A protein surface that mixes nonpolar and charged side chains sets a binder two tasks at once: covering the nonpolar groups closely, and leaving each nearby charge with either water or a suitable partner. The site studied here, formed by the helices and loops of a ferritin-like domain-containing protein from an unclassified Synechococcus, was such a surface.

Target sequence: MGSVHPRVLAALGRALSLELTSVQQYITHACLADLWQLNEPAALFRSEAGAEMQHSERIIQCMLSLGVAPASSQLRPVSSAEDLEGLLLADIQLENDLIFHYTESMRFCLLISDHLHVNFFKSLLEEEQQHAADLVKWLKVLQES

Starting sequence of the 63-residue minibinder: DEEKLEELKEKYKNQLYQLAAIELLIEKNKDDPKFRRYYEKRYKEMKEEAIKTKRKIKEEEAK

Backbone model:
């Protein structure tokens, strides 16, 4: 087992749970957009699901390098809605939950001078901040039409 | 007539949803020229269709 603070290990486990939940949610939203014959929104949601799957892989790789195998992840109920605006609001909330978790994880790693994991969580944080910004930009275009 | 107008407006709303999604897809694929060109072509095509739909809405409202 790697020499790392237990709260960092817990943060990795929670991050994995949130990322896998986001994968399921984005795939659900892509399938809903398909049912509504909104093909390009469906493609966008699938792109987001793919990005979150890559994040899940990076987290698992990090856990394995520390000698810890993910035993199980507790997935949260996915959020859904009856129109595209509602789906975007649910996805923005999910991205904000990820941003909050990565911000707190990075802050703790800074406090204990674990700079390797500061950089790890910072990288994920910056990517989720971009995801949230993209969704907000999309929502604003829809609301202005 | 009122139902036809509502169908056109719903079609136009969906076209606007698709245009917004294509804009984001172009940004996400800005470093991949093949995908960028594909979505730029899709944007142009959908924009032209949206213009036609908006014209039909205007014509129907004038009746």
């Amino acid at each position: 087992m790697g020499s790392v603070h237990p709260r960092v290990l817990a943060a990795l486990g929670r991050a994995l749970s949130l990322e896998l939940t986001s994968v399921q949610q984005y795939i659900t939203h892509a399938c809903l957009a398909d049912l509504w014959q909104l093909n390009e929104p469906a493609a966008l949601f699938r792109s987001e699901a793919g990005a979150e799957m890559q994040h899940s892989e990076r987290i698992i790789q990090c856990m394995l390098s520390l000698g810890v195998a993910p035993a199980s992840s507790q997935l949260r109920p996915v959020s859904s809605a009856e129109d595209l605006e509602g789906l975007l609001l649910a996805d923005i909330q999910l991205e904000n939950d990820l941003i909050f978790h990565y911000t707190e994880s990075m802050r703790f790693c800074l406090l204990i001078s674990d700079h390797l994991h500061v950089n790890f969580f910072k990288s994920l944080l910056e990517e989720e901040q971009q995801h949230a910004a993209d969704l907000v930009k999309w929502l604003k275009v829809l609301q202005e039409s | 007539d009122e139902e036809k107008l509502e169908e056109l407006k719903e079609k136009y709303k969906n076209q606007l949803y698709q245009l917004a999604a294509i804009e984001l897809l172009i940004e996400k694929n800005k470093d991949d020229p093949k995908f960028r060109r594909y979505y730029e072509k899709r944007y142009k095509e959908m924009k032209e269709e949206a213009i036609k739909t908006k014209r039909k809405i205007k014509e129907e409202e004038a009746k």

All structures were computed, and the effect of each edit was deduced from how favorably the modelled interface was rated, not from measurement. Each variant was compared with the parent sequence, meaning the leading design at that point. The first parent was the starting design, which the calculation could not place on the target with confidence.

## Variant 1: position 39

The edit p.Tyr39Trp, in the binder's second helix, was predicted to be damaging. It enlarged an aromatic side chain and removed its hydroxyl. Neither version had a reliable placement on the target, so contacts could not explain the result.

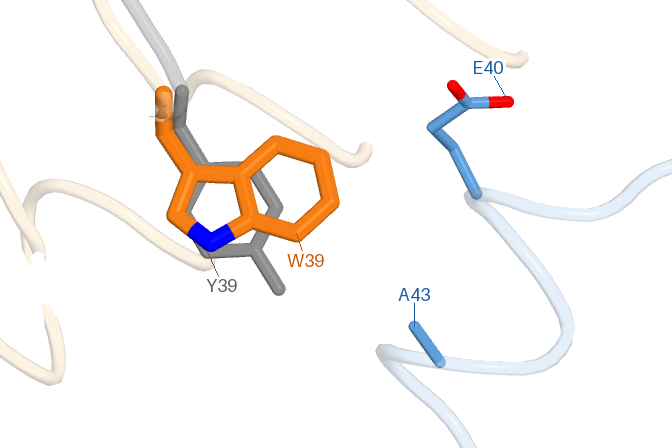
Binder edit p.Tyr39Trp with target Glu40 and Ala43, showing the old side chain in gray, the new one in orange and target residues in blue. Throughout, dashed lines are the polar contacts of just the one model drawn; the description keeps to bonds found in a majority of the models.

## Variant 2: position 24

With p.Leu24Glu in its first helix, the binder was expected to bind more weakly. A carboxylate is much costlier to bury than leucine, but with both complexes uncertain, that cost could not be tied to any contact.

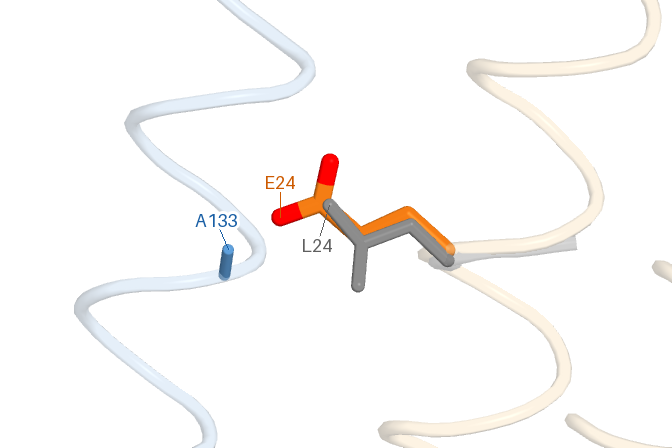
Binder edit p.Leu24Glu with target Ala133, the old binder laid onto the new pose.

## Variant 3: position 16

The first-helix edit p.Leu16Ile was predicted to be tolerated, with no clear gain or loss. Isoleucine kept the size and nonpolar character of leucine while moving its branch nearer the backbone. The binding mode stayed unresolved, and the parent was retained.

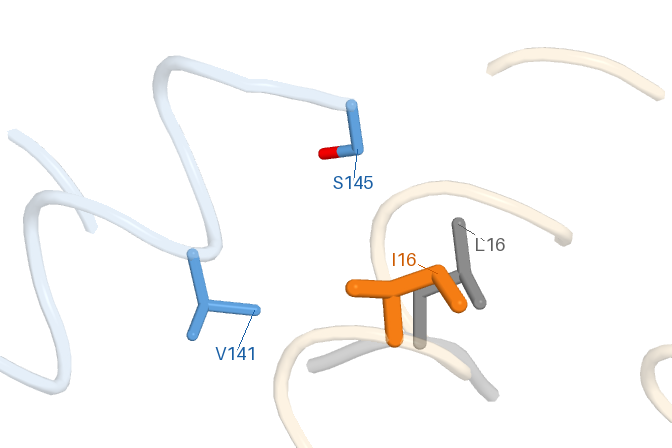
Binder edit p.Leu16Ile with target Val141 and Ser145.

## Variant 4: position 20

For p.Ala20Val, also in the first helix, the predicted effect was about neutral. The added methyl groups did not bring a credible complex, so the variant said little about the room available here. It was not carried forward.

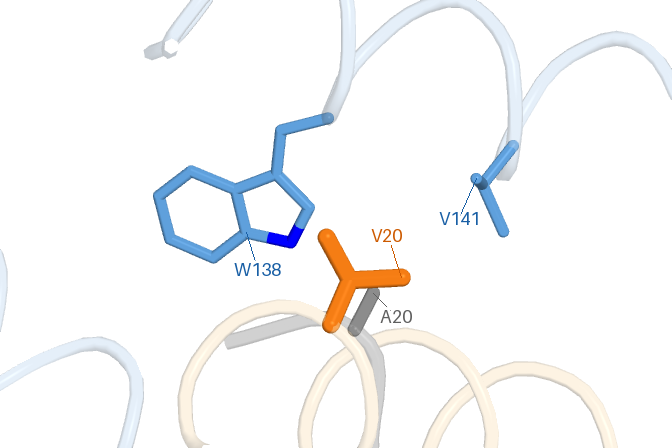
Binder edit p.Ala20Val with target Trp138 and Val141.

## Variant 5: position 28

The calculation disfavored p.Lys28Phe. This edit replaced a flexible, positively charged side chain on the first helix with a rigid, neutral ring. Lost charge may have mattered, although neither model was dependable enough to show a partner for it.

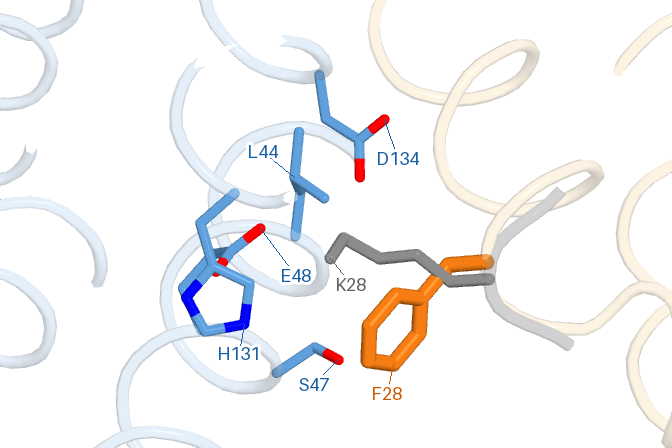
Binder edit p.Lys28Phe with target Leu44, Ser47, Glu48, His131 and Asp134.

## Variant 6: position 18

The variant carrying p.Gln18Arg was predicted to bind far better. Where glutamine had left the placement uncertain, the first helix now settled on the target, with Arg18 lying against target Leu38, Glu40 and Pro41 and forming a salt bridge to Glu40.

Arginine offers a long stem for packing and a positive tip for pairing with a carboxylate. That combination plausibly suited a spot where an acid sat among nonpolar neighbors. This variant became the parent sequence.

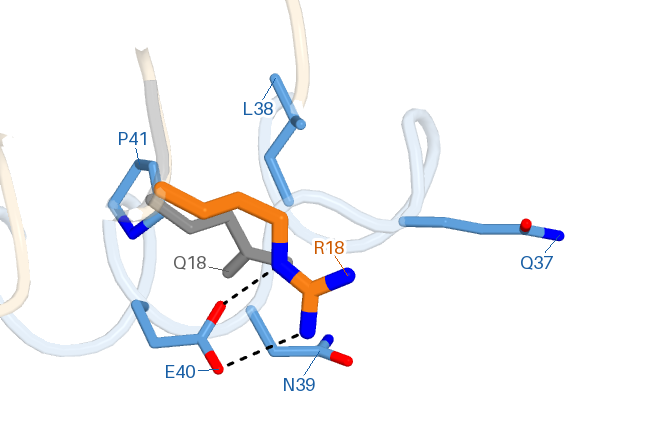
Binder edit p.Gln18Arg with target Gln37, Leu38, Asn39, Glu40 and Pro41.

## Variant 7: position 43

The predicted effect of p.Tyr43Leu, in the second helix, was negative. Neither side chain made a persistent contact with the target, so the interface offered no direct explanation. The tyrosine may have helped support the binder's own fold.

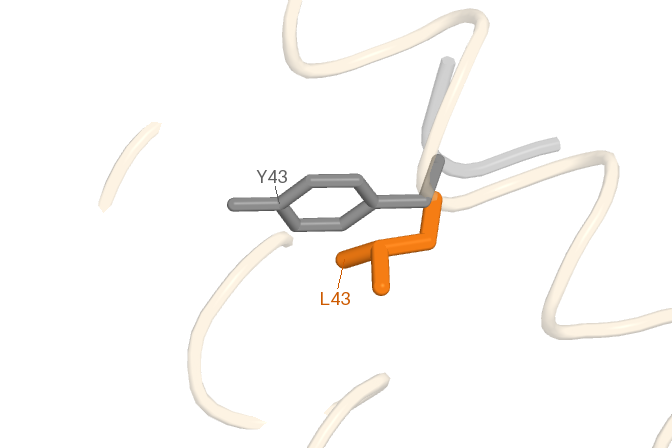
Binder edit p.Tyr43Leu, with no target residue near enough to be drawn.

## Variant 8: positions 20 and 42

Made together, p.Ala20Trp/p.Arg42Phe were predicted to be severely damaging. In the parent, Ala20 on the first helix had grazed target Trp138 and Val141, while Arg42 on the second had formed a salt bridge with target Glu40. The variant had no trustworthy placement. Crowding by tryptophan, loss of the charge pair, or both could have been responsible.

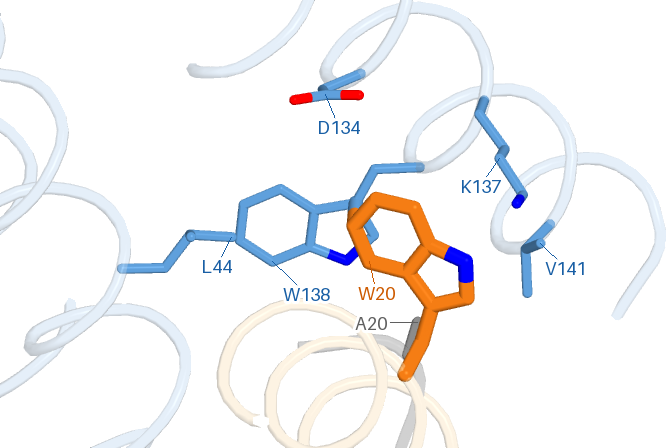
Binder edit p.Ala20Trp with target Leu44, Asp134, Lys137, Trp138 and Val141.

## Variant 9: position 21

A much weaker binder was expected from p.Ala21Asn. The first-helix alanine had fitted against target Glu40, Pro41 and Trp138, and with asparagine the complex became uncertain. The helix probably approached too closely here to accommodate a larger side chain, especially an amide in need of hydrogen bonds.

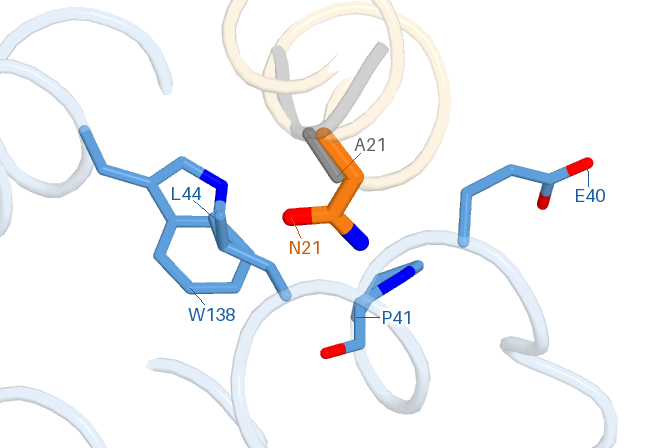
Binder edit p.Ala21Asn with target Glu40, Pro41, Leu44 and Trp138, the variant laid onto the earlier design's pose.

## Variant 10: positions 24 and 46

The pair p.Leu24Thr/p.Met46Phe was strongly disfavored by the calculation. Binder Leu24 had rested on target Leu44 and Trp138, whereas Met46, in the second helix, had only brushed target Glu40. After the edits, no well-defined complex remained. Short, polar threonine may have covered the nonpolar patch poorly, consistent with the earlier glutamate result, but its effect could not be separated from the phenylalanine's.

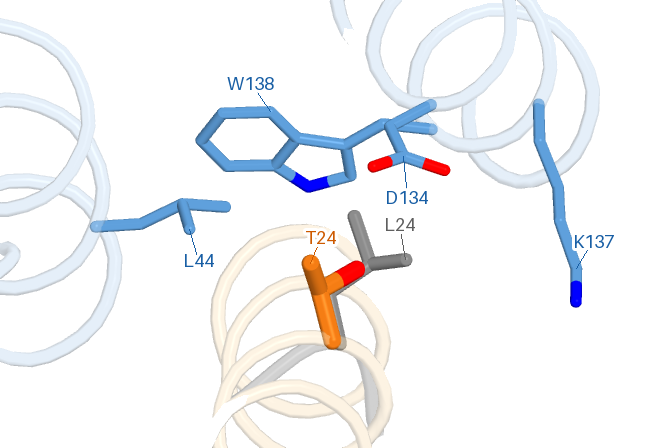
Binder edit p.Leu24Thr with target Leu44, Asp134, Lys137 and Trp138.

## Variant 11: position 28

With p.Lys28Asn, the design was predicted to bind worse. The lysine had packed against target Leu44 and formed salt bridges with target Glu48 and Asp134. Asparagine made only glancing contact with Leu44 and Asp134. Since phenylalanine had also been disfavored here, a positive charge on a long side chain seemed to be what suited this acidic region.

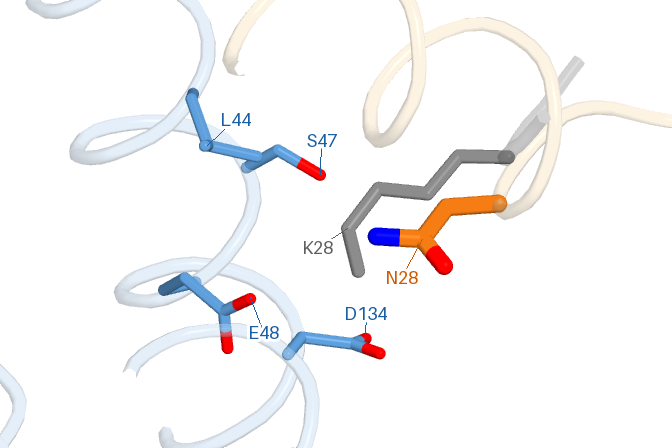
Binder edit p.Lys28Asn with target Leu44, Ser47, Glu48 and Asp134.

## Variant 12: position 18

The edit p.Arg18His had a negative predicted effect. Histidine still leaned on target Leu38 and Pro41, but a hydrogen bond replaced the packing and salt bridge that arginine had made with target Glu40. Histidine is shorter and mostly uncharged at neutral pH. Taken with the original glutamine, this suggested that charge and reach mattered beyond the ability to hydrogen-bond.

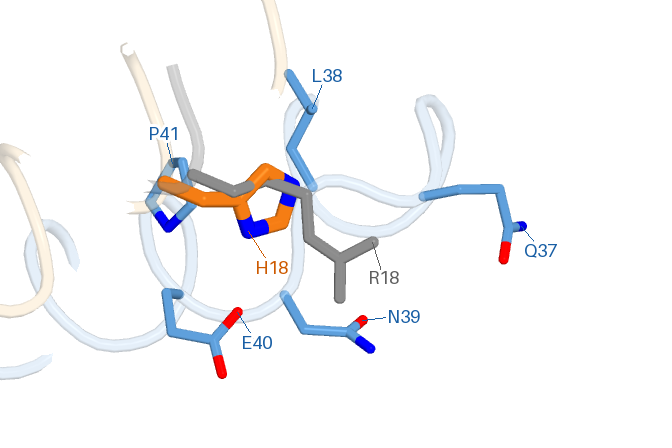
Binder edit p.Arg18His with target Gln37, Leu38, Asn39, Glu40 and Pro41.

## Variant 13: positions 20 and 25

The first-helix combination p.Ala20Leu/p.Leu25Thr was predicted to bind far worse. Binder Ala20 had lightly touched target Trp138 and Val141, and binder Leu25 had covered target Ala43 and Leu44. The variant could no longer be positioned reliably. One edit added bulk and the other removed nonpolar surface, and either might have upset the fit.

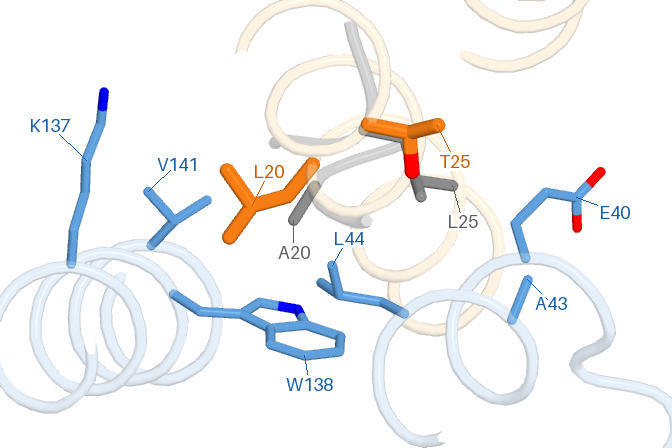
Binder edits p.Ala20Leu/p.Leu25Thr with target Glu40, Ala43, Leu44, Lys137, Trp138 and Val141.

## Variant 14: position 25

On its own, p.Leu25Phe was predicted to be highly damaging. Leucine's fit against target Ala43 and Leu44 gave way to an unresolved complex. Both side chains are hydrophobic, so shape was the likelier cause: a broad, flat ring may not have fitted where a branched aliphatic group did.

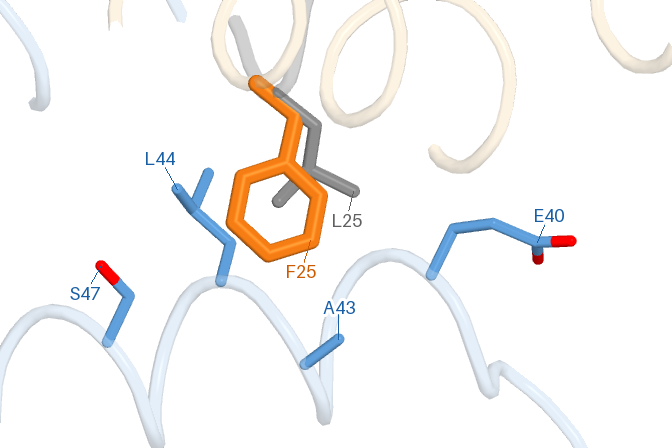
Binder edit p.Leu25Phe with target Glu40, Ala43, Leu44 and Ser47.

## Variant 15: position 16

The calculation favored p.Leu16Lys. Lysine lay against target Ser145, just as leucine had. Elsewhere, binder Tyr17 gained packing with target Leu38, binder Ala21 lost its packing with target Trp138, and binder Lys28 lost both its packing with target Leu44 and its salt bridge to target Asp134.

These contacts did not readily explain the gain. Lysine may have suited a partly exposed position better than leucine or isoleucine, or complemented the acidic site from a distance. The variant became the parent sequence, now carrying Lys16 and Arg18.

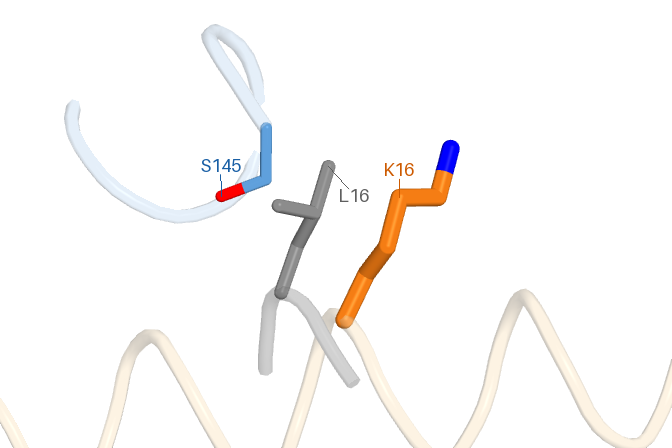
Binder edit p.Leu16Lys with target Ser145.

## Variant 16: position 35

The second-helix edit p.Phe35Met was expected to give a weaker binder. Neither residue engaged the target consistently. Binder Ala20, Ala21 and Lys28 gained packing with target Val141, Trp138 and Leu44, respectively, while binder Tyr17 lost its packing with target Leu38. The ring may have helped position the binder's helices, but the cause remained unclear. Added contacts did not guarantee a better prediction.

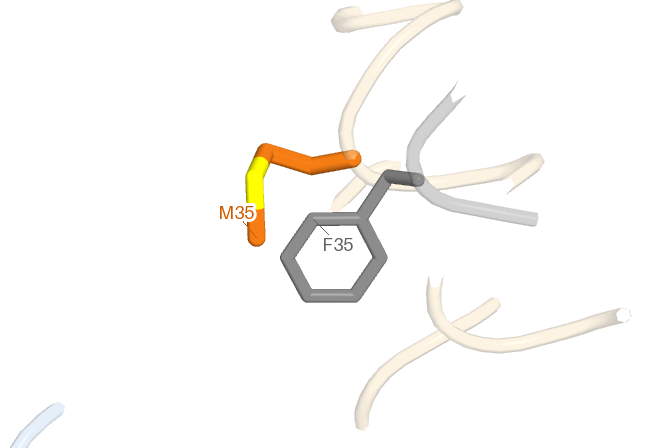
Binder edit p.Phe35Met, with no target residue near enough to be drawn.

## Variant 17: position 17

For p.Tyr17Lys, the predicted effect was strongly negative. The tyrosine had projected from the first helix onto target Leu38, Leu84 and Leu142, and its replacement left the binding mode in doubt. An aromatic ring can cover a leucine cluster broadly, whereas lysine would probably cover less and bring a charge into nonpolar surroundings.

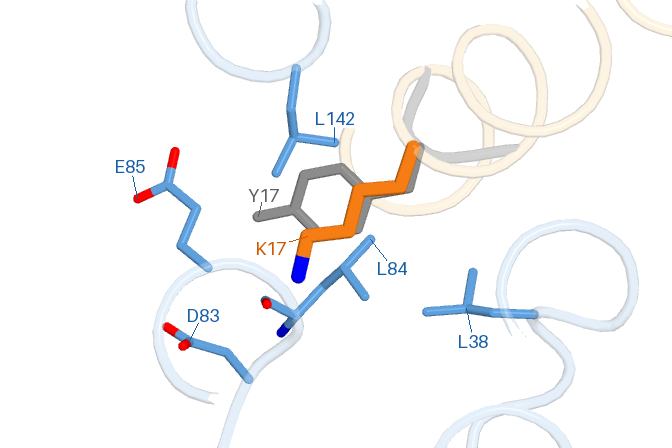
Binder edit p.Tyr17Lys with target Leu38, Asp83, Leu84, Glu85 and Leu142, the variant laid onto the earlier design's pose.

## Variant 18: positions 21 and 24

The paired edits p.Ala21Gly/p.Leu24Met were predicted to be advantageous. Binder Ala21 had packed against target Glu40 and Pro41, while glycine only skimmed those residues and target Leu44 and Trp138. Methionine kept leucine's contacts with target Leu44, Lys137 and Trp138, and binder Ala20 gained packing with target Val141.

Glycine may have let the helix settle closer, and flexible methionine may have adapted better to the patch. Neither edit was tested alone, so the gain belonged to the pair, and both were kept.

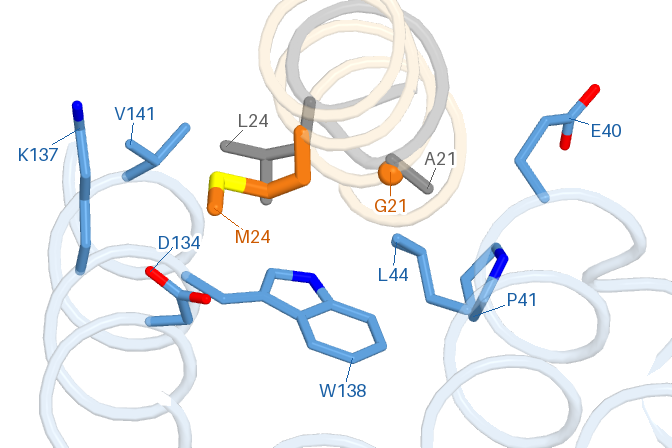
Binder edits p.Ala21Gly/p.Leu24Met with target Glu40, Pro41, Leu44, Asp134, Lys137, Trp138 and Val141.

## What the predictions favored

The best design overall was variant 18, carrying p.Leu16Lys/p.Gln18Arg/p.Ala21Gly/p.Leu24Met. It was predicted to bind far better than the starting design, and its interface was modelled with confidence.

Final sequence: DEEKLEELKEKYKNQKYRLAGIEMLIEKNKDDPKFRRYYEKRYKEMKEEAIKTKRKIKEEEAK

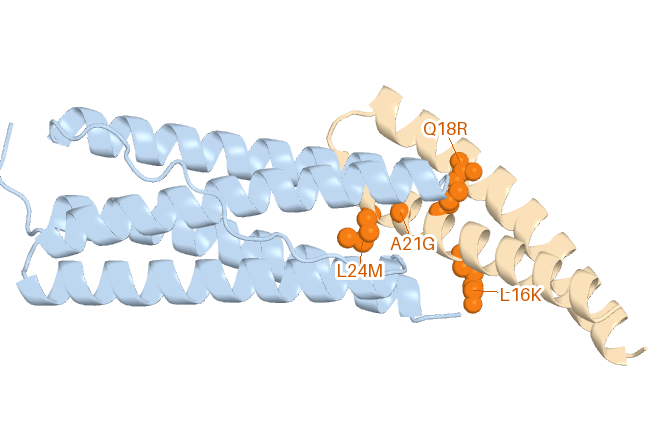
The whole final complex, with the target in pale blue, the binder in pale orange and side chains that differ from the start as orange spheres.

The binder's first helix carried the interface. The predictions favored long, positive side chains facing the target's acids, with binder Arg18 at target Glu40 and binder Lys28 at target Glu48. They also preferred lysine at binder position 16, beside target Ser145. Binder Glu27 paired with target Lys137, although that position was never varied.

Nonpolar contacts appeared to depend on shape. The calculation favored an aromatic residue at binder position 17 over target Leu38, Leu84 and Leu142, methionine or leucine at 24 against target Leu44 and Trp138, and leucine at 25 beside target Leu44. Position 21 did best with a very small residue. Alanine remained at 20, where the evidence against bulk came only from paired edits.

The predictions argued against neutral replacements at binder positions 18 and 28, lysine at 17, acidic or short polar residues at 24, asparagine at 21 and a ring at 25. They also favored keeping the second helix's Phe35, Tyr39 and Tyr43, even though none packed against the target in the final model.